Scientist: The target is a putative stress protein (general stress protein 26) from Alphaproteobacteria: MAAPTKETIAEAMRELDICMMTTTGDGGWMVSRPMSNNAQVDWDGDNWFFSRPDTRKMRDIQRDPRVTLDFEGDGTWITIRGEAKVHTDAELMREHWTPDIETWFGGDLDPDKVRLIQVEAVEAEIYGRDEGIVKMS

The starting design is a 67-residue minibinder: SNETYRIVINYRKYDDGTLFVSVMIYDDEPDFVYMASVRLDKDGNVLKKSGAYADLLEAIAKEIAAQ

Predicted structure:
């Protein structure tokens, strides 16, 4: 069985949506919440999320940008170790804003009421139908 | 403790007849307690569902689609 590649992860990611994002909380304990991957079909090492600016996850990421994303579906598990960057640029937000996201937020994009989180993968690990680690360098 | 939760359900019908339905459940702290989504094709068949309580959301989505 060949080792997984970036394309292995991208193919599996295409069928997954909601993940758990884990951040480092107050006192160093890990905390998690669900996040929608927005049905991203061409995963390239980055996962993009919209979130409100006044949330625990935003405070956690500002303090420590390291995050884990954990996906599960159809007998496949993917864990992403990554670093989060928070964007406020409206043009970048519009590039990632889709009708599905509009539905999640119940309205049109308002750049002042959301933040765009980019999680750049350092490492991806897959379990189930494929198994192994992909380092993103 | 005595907790209050808000449940927000949104949906969108697309031009090709597909229906996307989402739910967010959260307390007054805006870090979301739960998320789920369901996508139906034009005939009401489930194309994709994700999250816990997706079976309940599927039932709601089928009621919306019947309208």
């Amino acid at each position: 069985m060949a080792a997984p590649t970036k394309e292995t992860i991208a193919e599996a990611m295409r069928e997954l949506d909601i993940c758990m994002m884990t951040t480092t909380g107050d006192g160093g304990w890990m905390v998690s919440r669900p996040m929608s991957n927005n049905a991203q079909v061409d995963w390239d090492g980055d996962n993009w999320f919209f979130s409100r600016p006044d949330t625990r996850k935003m405070r956690d990421i500002q303090r420590d940008p390291r995050v884990t994303l954990d996906f599960e579906g159809d007998g496949t598990w993917i864990t992403i170790r990554g670093e989060a960057k928070v964007h406020t640029d409206a043009e970048l937000m519009r590039e990632h804003w889709t009708p599905d996201i509009e539905t999640w937020f119940g309205g049109d994009l308002d750049p002042d009421k959301v933040r765009l989180i980019q999680v750049e993968a350092v490492e991806a690990e897959i379990y189930g139908r494929d198994e192994g680690i992909v380092k993103m360098s | 403790s005595n907790e209050t939760y808000r449940i927000v359900i949104n949906y969108r019908k697309y031009d090709d007849g597909t229906l996307f339905v989402s739910v967010m459940i959260y307390d007054d702290e805006p870090d979301f307690v739960y998320m789920a989504s369901v996508r139906l094709d034009k005939d009401g068949n489930v194309l994709k569902k994700s999250g816990a309580y997706a079976d309940l959301l599927e039932a709601i989505a089928k009621e919306i689609a019947a309208q």

Where do they meet?

Colleague: The binder's four-stranded sheet covers the target's helical stretch from P99 to W104 and reaches target I18 and P34. A binder loop lies near the target's basic R33 and K57. All structures and outcomes here are computed, by comparing predicted interfaces, rather than measured.

Scientist: In the first round, does G to S at binder position 51 weaken binding?

Colleague: Not weaker, just equivalent in the prediction. The loop glycine only grazes target I18, and serine makes no lasting contact. The starting design remains the parent sequence, which only an improvement replaces.

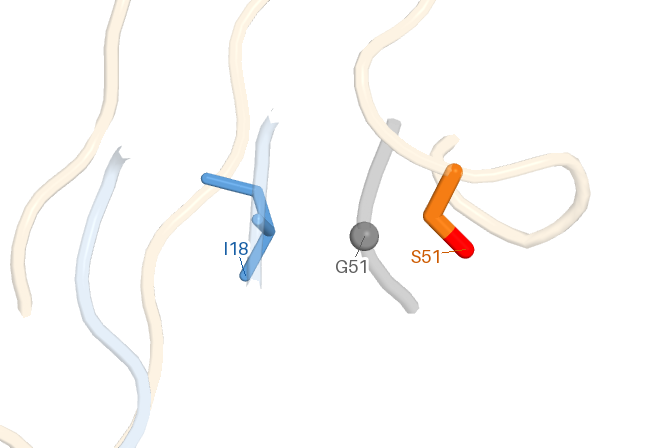
G to S at position 51 near target I18, with the old residue gray, the new one orange and the target blue. The close-ups each come from a single predicted structure, whose polar contacts are dashed; the text goes by what most predictions agree on, which may be fewer bonds.

Scientist: What happens to affinity with Y to H at position 11?

Colleague: Predicted affinity holds steady. On the first strand, either ring merely brushes target T103.

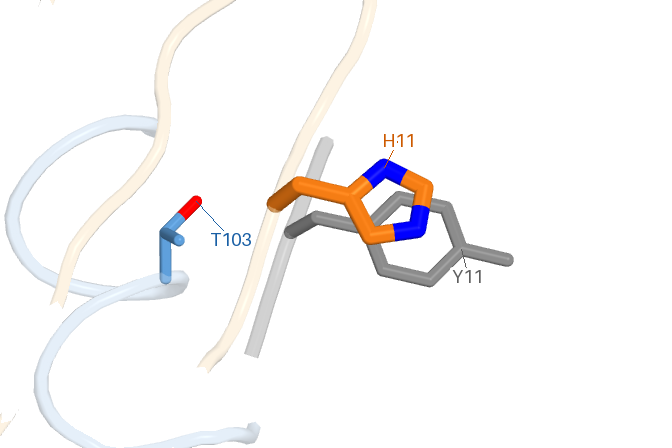
Y to H at position 11, with target T103.

Scientist: Does S to L at position 50 raise, lower or preserve binding?

Colleague: It preserves modelled binding. This fourth-strand serine rests against target I18, and leucine also reaches target D17, without evident benefit.

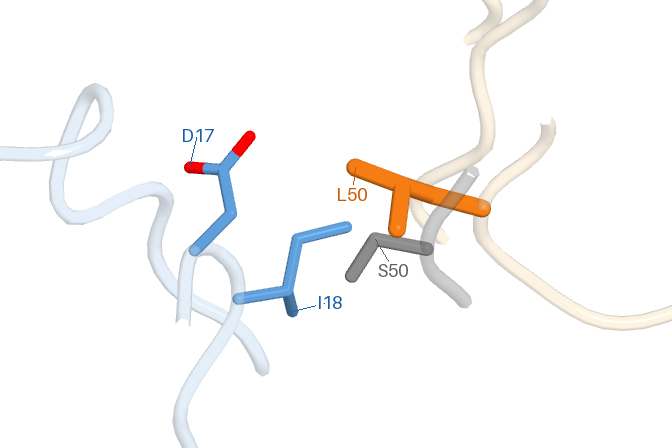
S to L at position 50, with target D17 and I18.

Scientist: How does R to F at position 12 compare with the parent sequence?

Colleague: It falls short in predicted affinity. The first-strand arginine lies against target P99 and forms a salt bridge with target E102. Phenylalanine cannot pair charges, a plausible cause, though its complex is too uncertain to inspect.

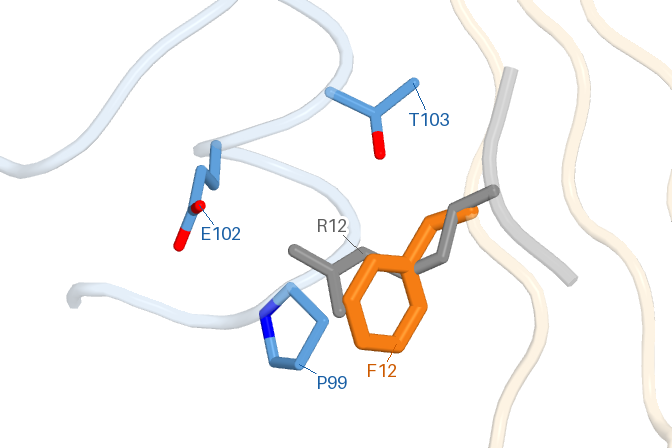
R to F at position 12, with target P99, E102 and T103.

Scientist: Does R to N at position 39 make a weaker binder?

Colleague: Yes, it is predicted to. The third-strand arginine forms a salt bridge with target D100. The variant has no reliable placement, but short, neutral asparagine presumably forfeits that attraction.

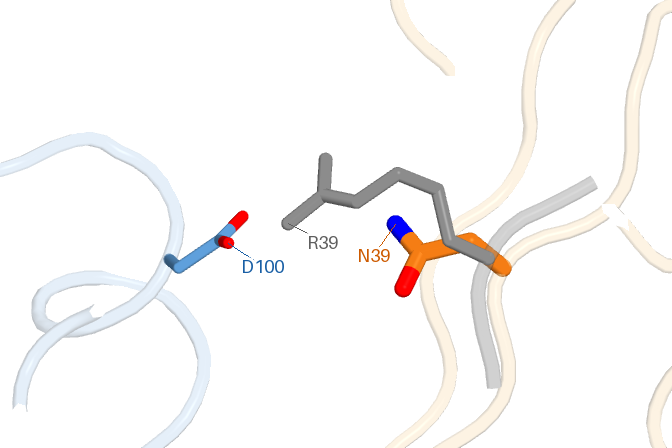
R to N at position 39, with target D100.

Scientist: What does E to D at position 29 do to affinity?

Colleague: Computed affinity stays level. The loop glutamate has no consistent partner, while aspartate makes a salt bridge with target R56. The contacts don't explain why that brings no gain.

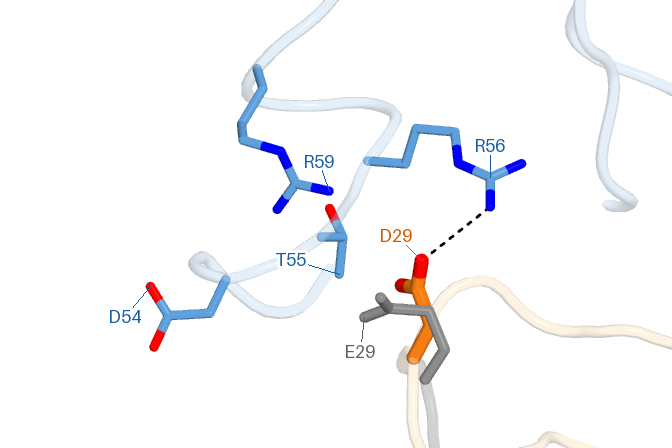
E to D at position 29, with target D54, T55, R56 and R59.

Scientist: Indicate whether N to K at position 10 raises, lowers or preserves binding.

Colleague: It lowers predicted binding. The first-strand asparagine nestles against target T103 and hydrogen-bonds to its backbone. Long, charged lysine probably suits that spot poorly, although how this variant docks is unclear.

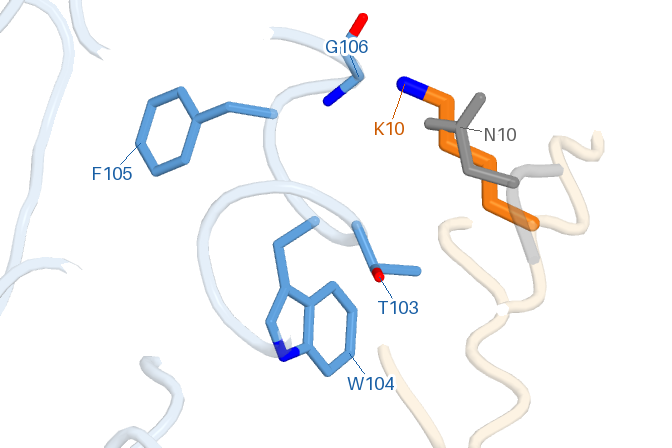
N to K at position 10, with target T103 through G106.

Scientist: How does S to V at position 22 compare?

Colleague: It far outperforms the parent sequence in predicted affinity. On the second strand, serine touches target W104, whereas valine meets both T103 and W104. Replacing a hydroxyl with a nonpolar branch likely suits the tryptophan ring, and valine also favors strands. This edit is carried forward.

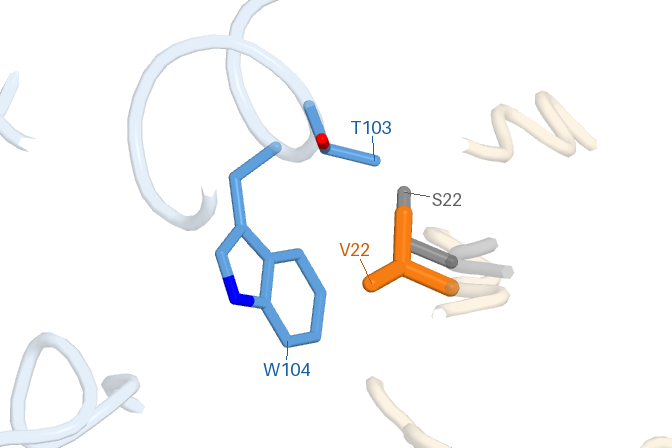
S to V at position 22, with target T103 and W104.

Scientist: Is binding weaker with V to M at position 23?

Colleague: No, it is modelled as equivalent. Both residues only skim target W104. Strand neighbors point opposite ways, so this one probably faces away.

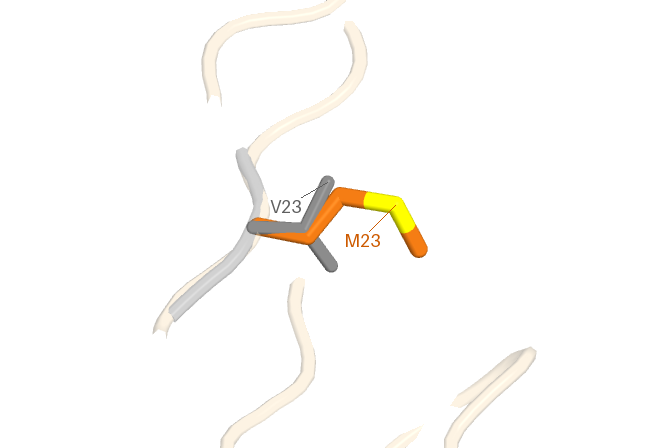
V to M at binder position 23.

Scientist: What happens with R to P at position 39?

Colleague: Predicted affinity falls sharply. No dependable complex emerges, but proline cannot replace arginine's salt bridge with target D100. Lacking a backbone amide hydrogen, it may also disrupt the strand.

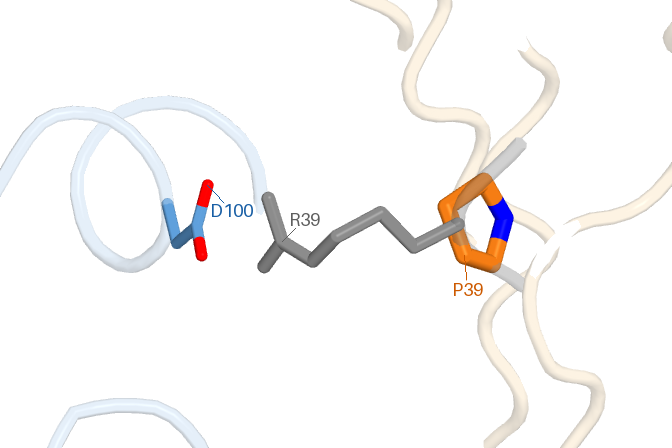
R to P at position 39, with target D100.

Scientist: Does M to I at position 24 raise, lower or preserve binding?

Colleague: It is expected to preserve it. Either hydrophobic side chain leans from the second strand onto target W104.

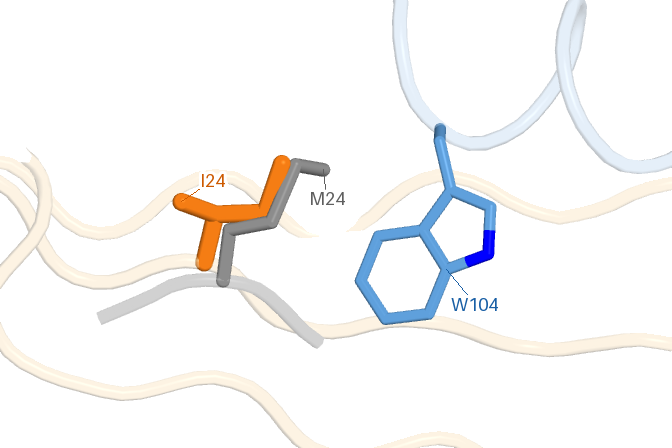
M to I at position 24, with target W104.

Scientist: How does V to L at position 22 compare with the parent sequence?

Colleague: It matches closely in computed affinity. Leucine keeps valine's contacts with target T103 and W104, suggesting that nonpolar character matters more here than exact shape or strand preference. Valine stays.

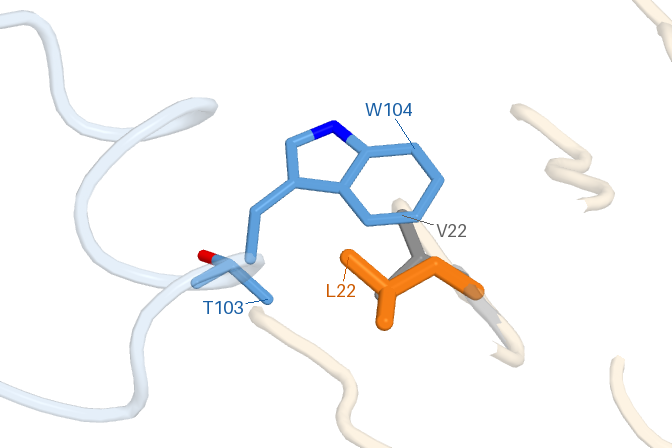
V to L at position 22, with target T103 and W104.

Scientist: Does D to V at position 31 weaken binding?

Colleague: Yes, in the prediction. The loop aspartate forms a salt bridge with target K57, while valine just grazes target R33. Binder P30 also leaves target T55. The missing charge is the likely cost.

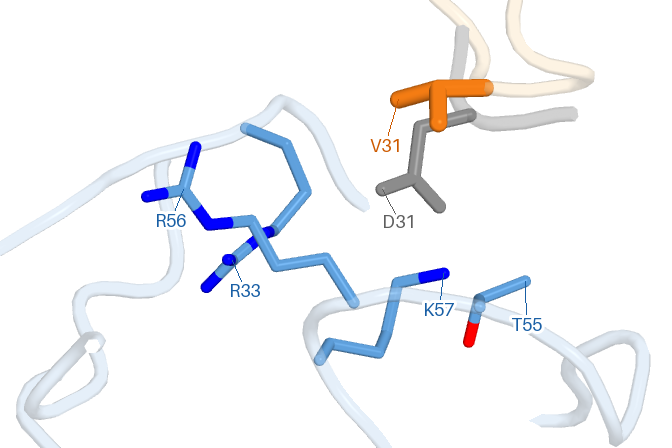
D to V at position 31, with target R33, T55, R56 and K57.

Scientist: What happens to affinity with M to Q at position 24?

Colleague: Modelled affinity holds steady. Glutamine retains methionine's contact with target W104 and adds a hydrogen bond to its backbone, perhaps offsetting the price of burying a polar group.

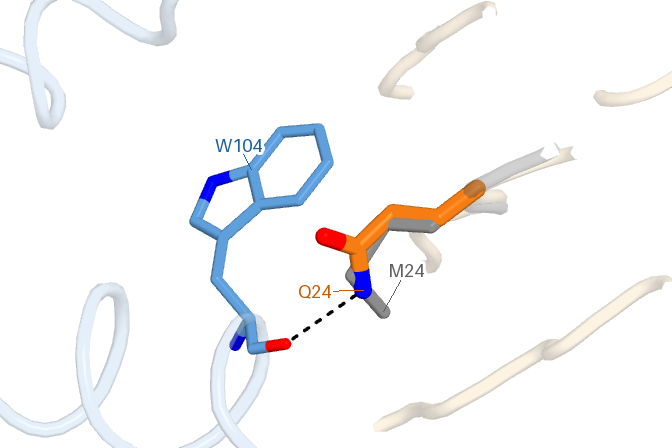
M to Q at position 24, with target W104.

Scientist: Does D to G at position 31 raise, lower or preserve binding?

Colleague: It lowers predicted binding. The bridge to target K57 disappears, and glycine finds no stable partner. Since valine also falls short, the acidic group seems to matter.

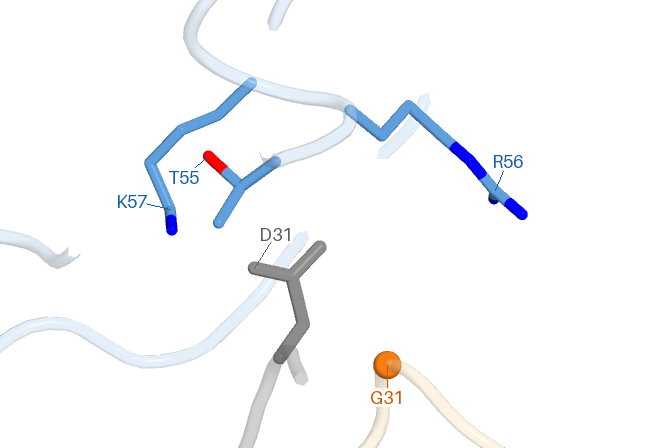
D to G at position 31, with target T55, R56 and K57.

Scientist: How does V to T at position 33 compare?

Colleague: Its predicted affinity is close to the parent sequence's. Threonine, on the third strand, settles against target P34, which valine hardly reaches. Binder F32 gains target W104, but binder M35 loses target P34, M35 and W104, so the shifts may cancel.

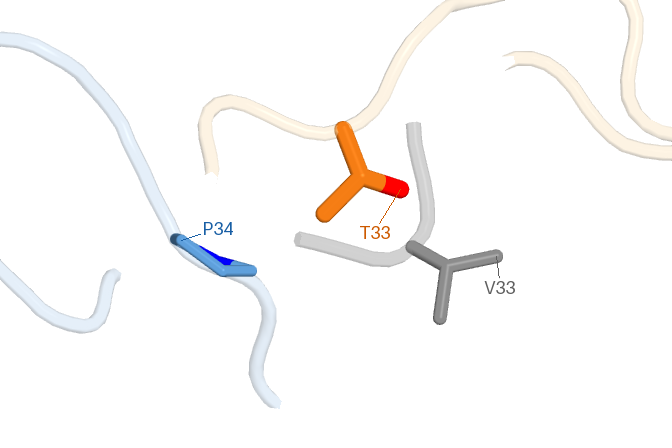
V to T at position 33, with target P34 and the old binder laid onto the new pose.

Scientist: Does F to P at position 32 make a weaker binder?

Colleague: Not weaker; it is predicted to be stronger. The loop phenylalanine brushes target R33, P34 and R52, and proline brushes only P34, while binder P30 loses target T55. These contacts don't explain the gain, though proline may stiffen the loop. The edit joins V22 in the parent sequence.

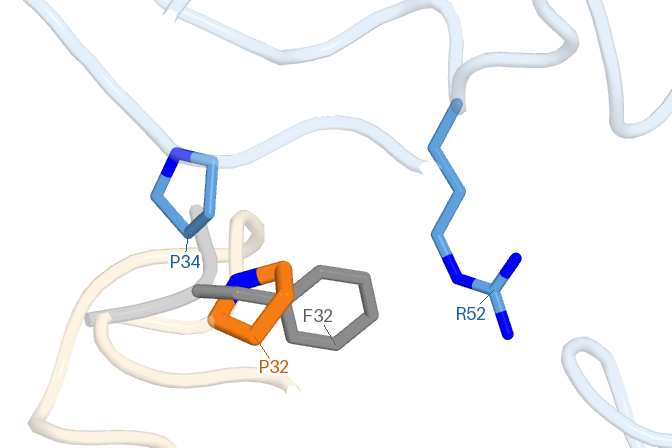
F to P at position 32, with target P34 and R52.

Scientist: What happens when S to L at position 50 is introduced into this parent sequence?

Colleague: Predicted affinity falls. Serine now both touches target I18 and hydrogen-bonds to its backbone, whereas leucine contacts only target D17. The starting design lacks that bond, which may be why the same edit is neutral in the earlier round.

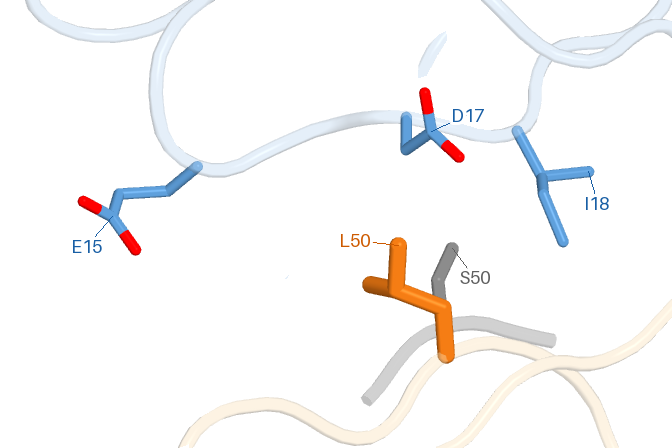
S to L at position 50, with target E15, D17 and I18.

Scientist: Which design ranks highest overall?

Colleague: The one combining S to V at position 22 with F to P at position 32: SNETYRIVINYRKYDDGTLFVVVMIYDDEPDPVYMASVRLDKDGNVLKKSGAYADLLEAIAKEIAAQ

Its predicted binding is far better than the start's, and its interface is confidently modelled.

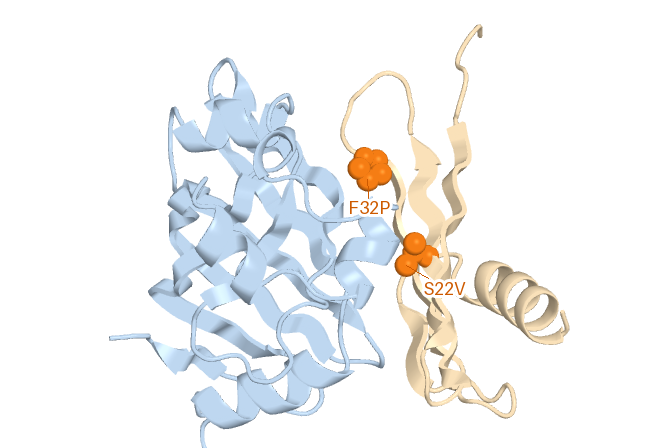
The final complex, with the target pale blue, the binder pale orange and side chains that differ from the start as orange spheres.

Scientist: What does this target want from a binder?

Colleague: The predictions favor a largely nonpolar sheet face over target T103 and W104, with valine or leucine at binder position 22, supported by binder F20 and M35. Binder position 24 accepts methionine, isoleucine or glutamine.

Around that patch, they favor complementary charges: binder R12 with target E102, binder R39 with target D100, and binder D31 with target K57. Small polar side chains, binder N10 and S50, bond to the target backbone at T103 and I18, and proline suits binder position 32. Binder Y14, S37 and K48 add hydrogen bonds, though no edit tests them.

The predictions argue against removing those paired charges, putting proline at strand position 39, or replacing a small side chain that bonds to the target backbone with a bulkier one.